# A Nanobody Against UPF0250 Protein E2O54_03995

The target is UPF0250 protein E2O54_03995, from a Gammaproteobacteria bacterium.

Target sequence: MSDQQSPRIEFPCDYPIKIVGENRADFITKVVEVTRRHAPEVTLAQVRVRNSREGNYASVTITIRATGEAQLKRLHADLQTYAAVRLVL

Starting nanobody, numbered sequentially along the chain: QVQLQESGGGLVQAGGSLRLSCAASGTISSIALAGWYRQAPGKERELVASILGSGGAYYADSVKGRFTISRDNAKNTVYLQMNSLKPEDTAVYYCAVLARLRSSGGYYELYWGQGTQVTVSS

All structures and changes in binding described here are computational predictions, not measurements.

## G105->D

In terms of predicted binding, G105->D is a step backward from the starting design. G105, in the binder's CDR3, forms a backbone hydrogen bond with the target's loop residue N23. With aspartate there, the complex cannot be modelled reliably. Glycine permits close approaches and unusual backbone angles, which a charged side chain may obstruct.

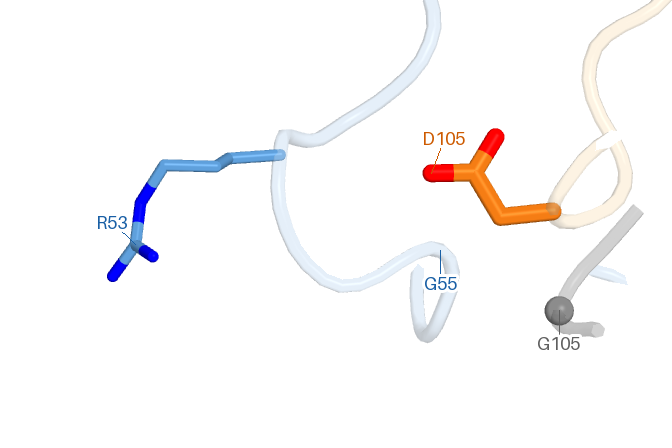
G105->D overlaid on the earlier pose near target R53 and G55, with the old side chain gray, the new one orange and target residues blue. These views use one predicted model apiece and draw its polar contacts as dashes; the discussion ignores those that don't recur across predictions.

## Y107->S

The Y107->S variant is predicted to be a weaker binder than the working design, which is still the starting sequence. The CDR3 tyrosine rests against the target's N51, whereas the serine variant has no dependable placement. Serine retains a hydroxyl but lacks the ring, suggesting that the broad aromatic surface is what serves this contact.

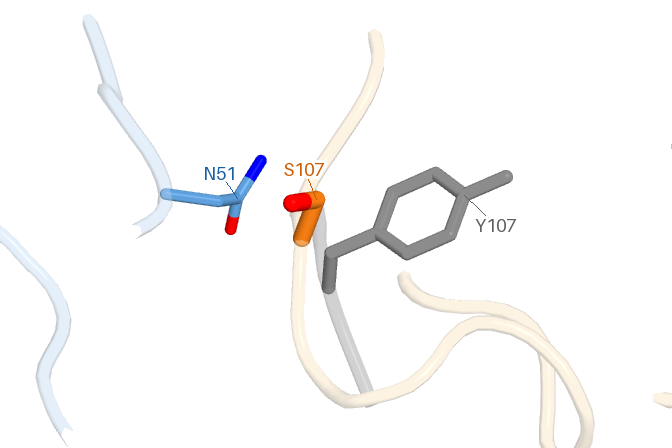
Y107->S superimposed on the earlier pose, beside target N51.

## L98->I

The computed affinity of the L98->I variant, set against the working design, comes out ahead. Leucine at this CDR3 position meets the target's V49. Isoleucine keeps that contact and also reaches target L44 and V47, while the binder's Y108 gains contact with target A58.

The two side chains are isomers, so the advantage probably lies in shape: branching nearer the backbone seems to fit the hydrophobic patch where a target helix meets a strand. I98 enters the working design.

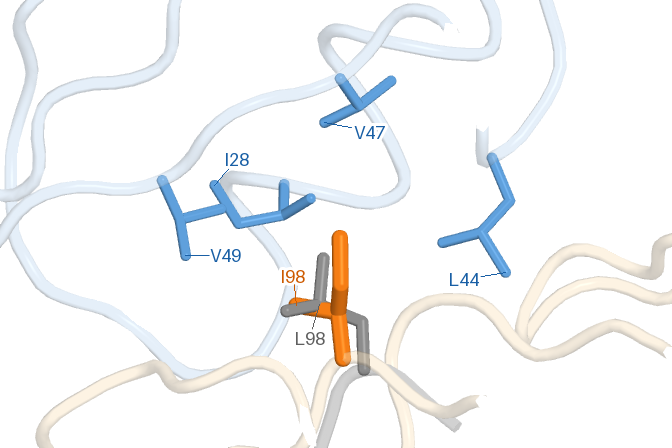
L98->I with target I28, L44, V47 and V49.

## L33->P and A34->S

The pair L33->P and A34->S is classed by the prediction as strongly affinity-reducing. In CDR1, L33 lies against the target's L44 and V47, and A34 only grazes L44. The variant yields no trustworthy arrangement of the two chains. Proline shortens the hydrophobic reach and constrains the backbone, while serine adds polarity beside a nonpolar patch. Either could contribute.

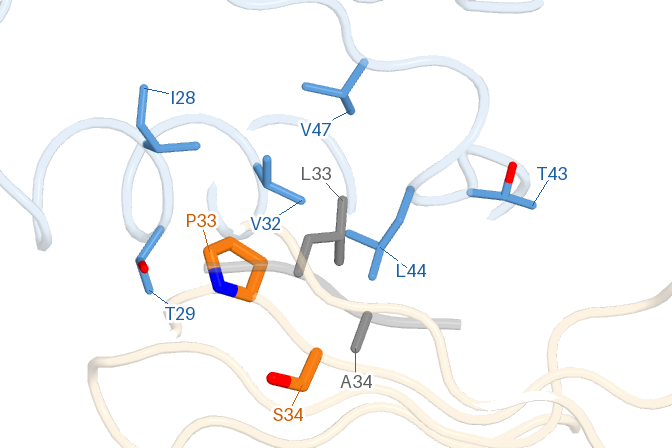
L33->P and A34->S with target I28, T29, V32, T43, L44 and V47.

## R100->S

The R100->S variant's modelled binding falls far short of the working design's. This CDR3 arginine hydrogen-bonds to the target's N23, including its backbone, and lies along target R24 and A25. After the substitution, the binder's position is uncertain. Serine is probably too short to replace either the arginine's polar tip or the long stem that covers the loop.

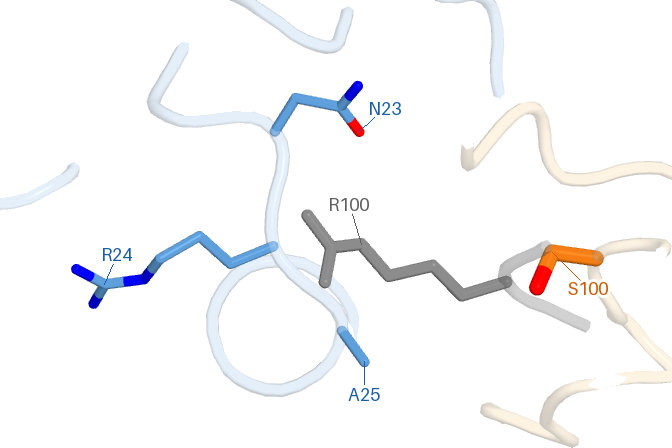
R100->S beside target N23, R24 and A25.

## S50->I and I98->Y

As a result of S50->I and I98->Y, predicted affinity decreases sharply. S50, in CDR2, makes only glancing contact with the target's T43 and L44, while I98 fits against L44, V47 and V49. No reliable complex emerges for the variant. Both substitutions add bulk near target L44, so crowding is plausible, although their separate effects are unknown.

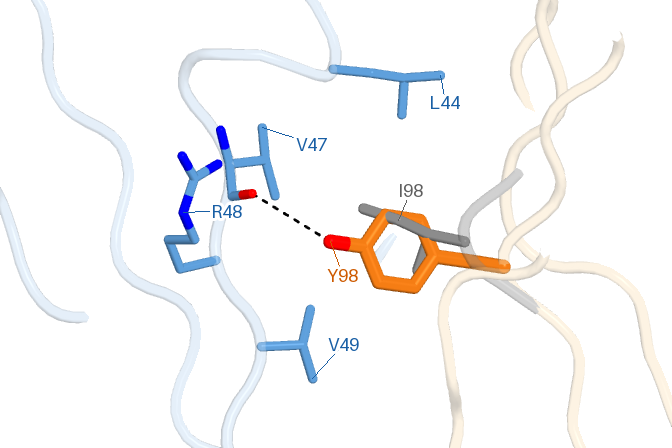
I98->Y with target L44, V47, R48 and V49.

## A32->S and E109->S

In terms of predicted binding, A32->S with E109->S is an improvement over the working design. At CDR1 position 32, serine preserves alanine's contact with the target's I28, but a backbone hydrogen bond to T29 is absent from this model. At CDR3 position 109, glutamate and serine alike merely brush target V49.

The contacts do not explain the gain, and neither substitution can be credited alone. Both are carried forward.

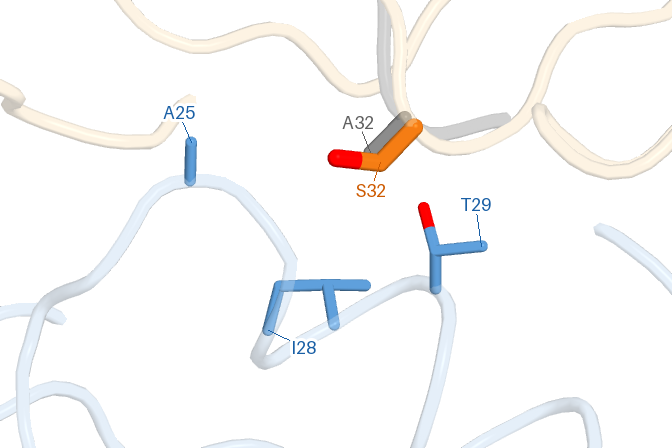
A32->S near target A25, I28 and T29.

## L33->R and Y107->N

The variant with L33->R and Y107->N is expected to be a much weaker binder than the working design. Before the change, L33 contacts the target's L44 and V47, and Y107 contacts N51. Afterward, the binding mode is unresolved. Arginine brings charge to a hydrophobic surface, and asparagine removes the ring whose replacement by serine was already unfavorable. Both may share the cost.

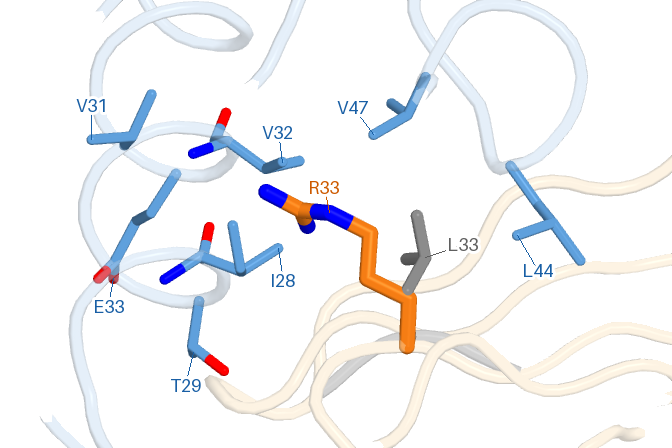
L33->R overlaid on the earlier pose, with target I28, T29, V32, E33, L44 and V47.

## L52->F and Y108->F

With L52->F and Y108->F together, computed affinity comes out ahead of the working design. In CDR2, leucine contacts V32 and E33 on a target helix, whereas phenylalanine lies against R36 and T43.

In CDR3, removing the hydroxyl of Y108 costs its hydrogen bonds to the backbone of target R24 and A25. F108 nevertheless keeps the contacts with target I28, V49 and A58 and the backbone hydrogen bond to N51, and it adds nonpolar contact with A25 and F27. Elsewhere, the binder's Y37 meets target L44, and its S50 forms a hydrogen bond to the L44 backbone.

Closer hydrophobic fit may outweigh the lost hydrogen bonds, but the credit belongs to the pair. Both phenylalanines join the working design.

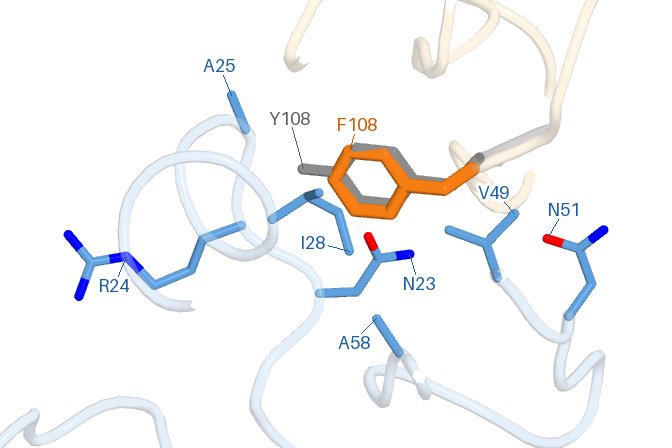
Y108->F among target N23, R24, A25, I28, V49, N51 and A58.

## S50->G and F108->L

The prediction places S50->G with F108->L in the strongly affinity-reducing class. S50 supplies the hydrogen bond to the target's L44 backbone, and F108 nestles among target A25, F27, I28, V49 and A58. The model cannot settle on a placement for the variant. Glycine has no hydroxyl to offer, and leucine may fill the site less fully than a flat ring, but the two effects cannot be separated.

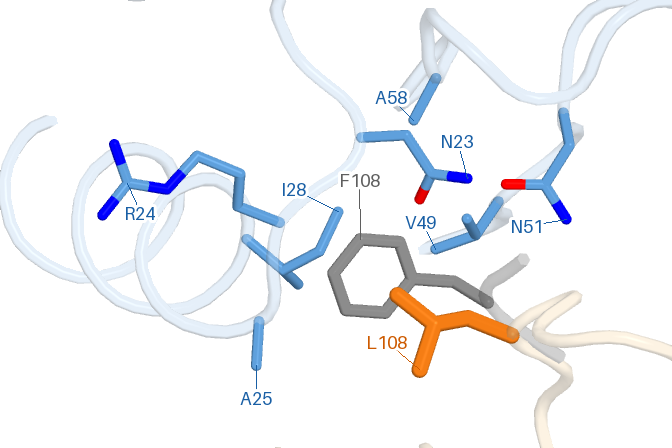
F108->L among target N23, R24, A25, I28, V49, N51 and A58.

## L33->N

In modelled binding, the L33->N variant underperforms the working design by a wide margin. Leucine's contacts with the target's L44 and V47 give way to a poorly defined complex. Asparagine is close to leucine in size, but its amide needs hydrogen-bond partners that these side chains cannot provide. This single substitution points to a need for hydrophobic contact, consistent with the earlier pairs containing proline or arginine here.

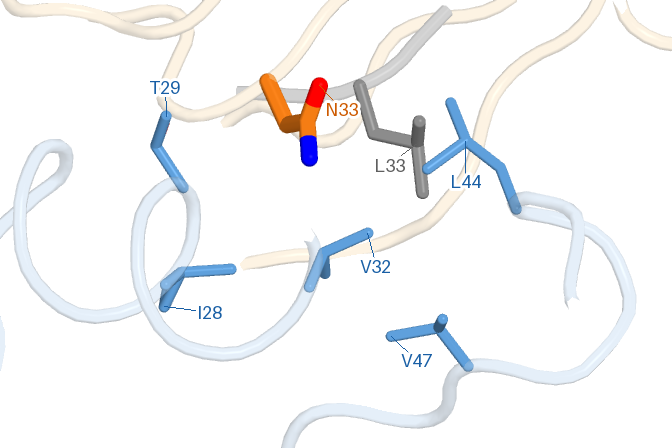
L33->N with target I28, T29, V32, L44 and V47.

## F52->D

As a result of F52->D, expected affinity decreases. Aspartate forms a salt bridge with the target's R36, replacing the ring's contacts with R36 and T43. The hydrogen bond from the binder's S50 to the target's L44 backbone also disappears. Pairing charges requires shedding bound water, and the salt bridge apparently does not repay what is lost. F52 stays.

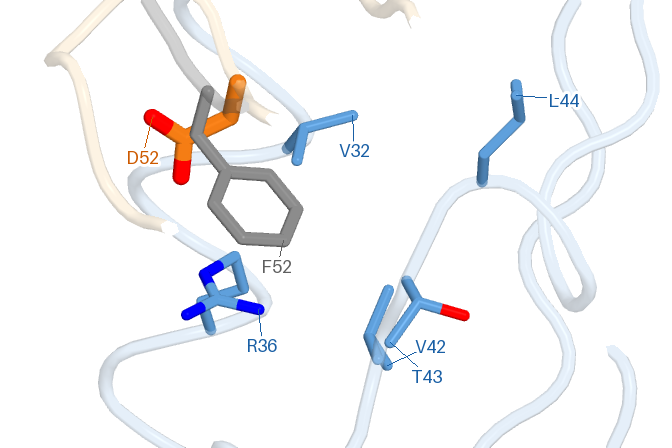
F52->D with target V32, R36, V42, T43 and L44.

## L110->M

In terms of predicted binding, L110->M is neither a gain nor a loss. This CDR3 leucine only skims the target's L44 and V49, while the longer, more flexible methionine makes fuller contact with L44. The position seems peripheral enough to accept either hydrophobic side chain, and the working design keeps leucine.

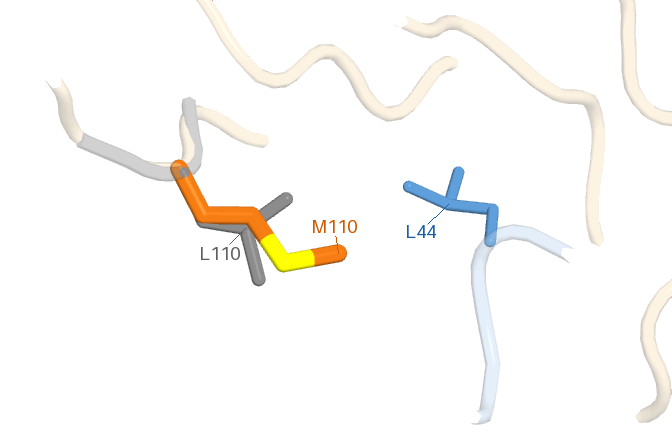
L110->M beside target L44.

## I98->F and S109->N

The variant combining I98->F and S109->N is predicted to bind far more weakly than the working design. I98 sits against the target's L44, V47 and V49, whereas S109 has only slight contact with V49 and N51. The variant cannot be positioned with confidence. The more extensive contacts at position 98 make it the likelier source of the change, though this pair alone cannot establish that.

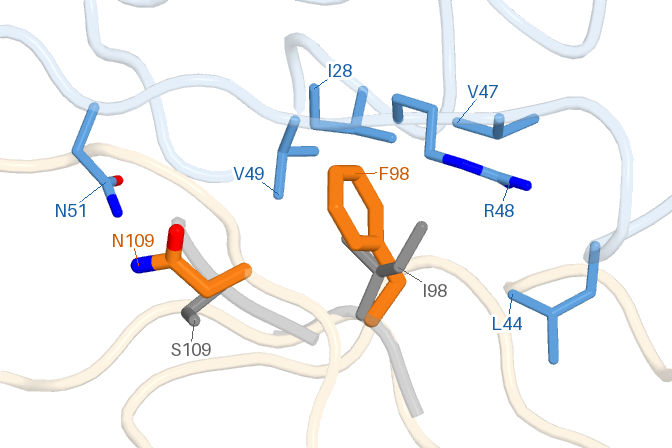
I98->F and S109->N superimposed on the earlier pose, with target I28, L44, V47, R48, V49 and N51.

## I98->F

With I98->F alone, computed affinity comes out far behind the working design. Isoleucine's fit against target L44, V47 and V49 is again replaced by an uncertain arrangement, so phenylalanine is sufficient for a large loss without S109->N. Hydrophobicity is evidently not enough here. The ring is probably too bulky or rigid, which also fits the earlier pair containing tyrosine.

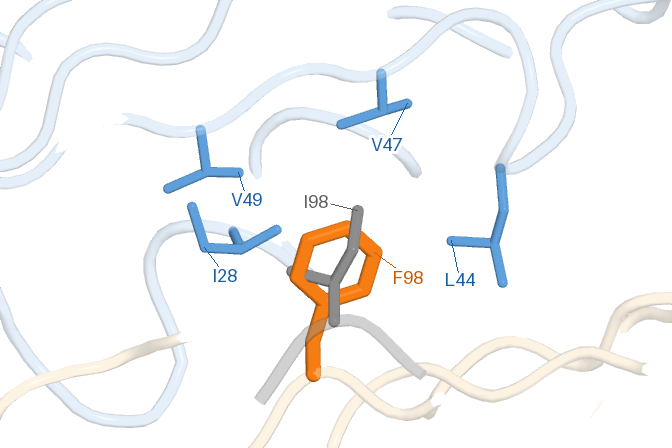
I98->F with target I28, L44, V47 and V49.

## Y58->N

Y58->N is classed as affinity-neutral in the prediction. Asparagine preserves this CDR2 tyrosine's contact with the target's T43 and adds a hydrogen bond to R36. The binder's L47 also gains contact with target L44 and A45, and its F52 with target V32. These additions bring no clear advantage, perhaps because they only offset the loss of the ring. Tyrosine is retained.

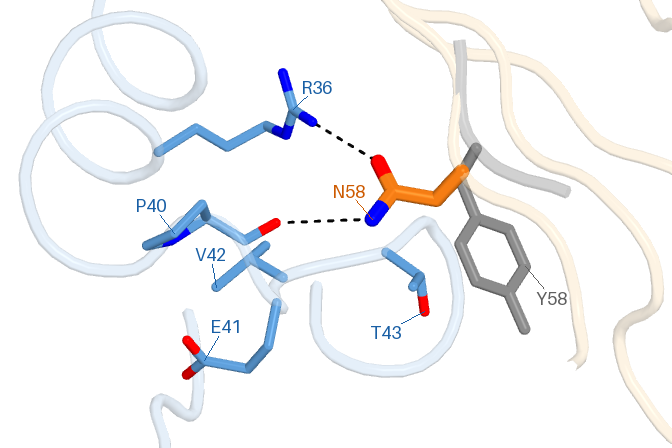
Y58->N with target R36, P40, E41, V42 and T43.

## The final design

The best design overall carries A32->S, L52->F, L98->I, Y108->F and E109->S. It is predicted to bind far better than the starting nanobody, with a confidently modelled interface.

Final sequence: QVQLQESGGGLVQAGGSLRLSCAASGTISSISLAGWYRQAPGKERELVASIFGSGGAYYADSVKGRFTISRDNAKNTVYLQMNSLKPEDTAVYYCAVIARLRSSGGYFSLYWGQGTQVTVSS

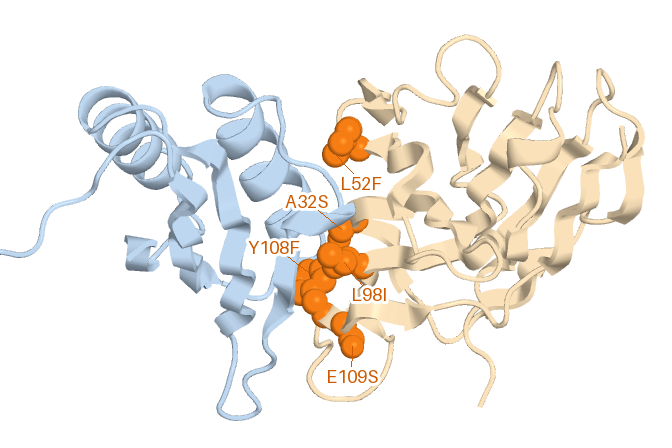
The whole final complex, with the target pale blue, the binder pale orange and side chains that differ from the start as orange spheres.

## What the target wants from a binder

The predictions favor well-fitted hydrophobic side chains over the target's L44, V47 and V49. Leucine suits binder position 33, and isoleucine is preferred to leucine at 98. Phenylalanine at binder position 108 covers the neighboring site formed by target A25, F27, I28, V49 and A58, although its benefit appears only in combination with F52.

Around this core, the models favor the binder's R100 and G105 along the target's N23 to A25 loop, Y107 against target N51, and F52 against target R36 and T43. Serine at binder position 50 offers a hydrogen bond to the target's L44 backbone, though its contribution is never isolated. Binder positions 58 and 110 tolerate the alternatives tried.

The predictions argue against polar or charged side chains at binder position 33, aromatic rings at 98, aspartate at 52 or 105, and shortening 100 or 107 to serine. Throughout, they favor complementary shape at the hydrophobic core, and an added hydrogen bond or salt bridge does not by itself ensure better computed binding.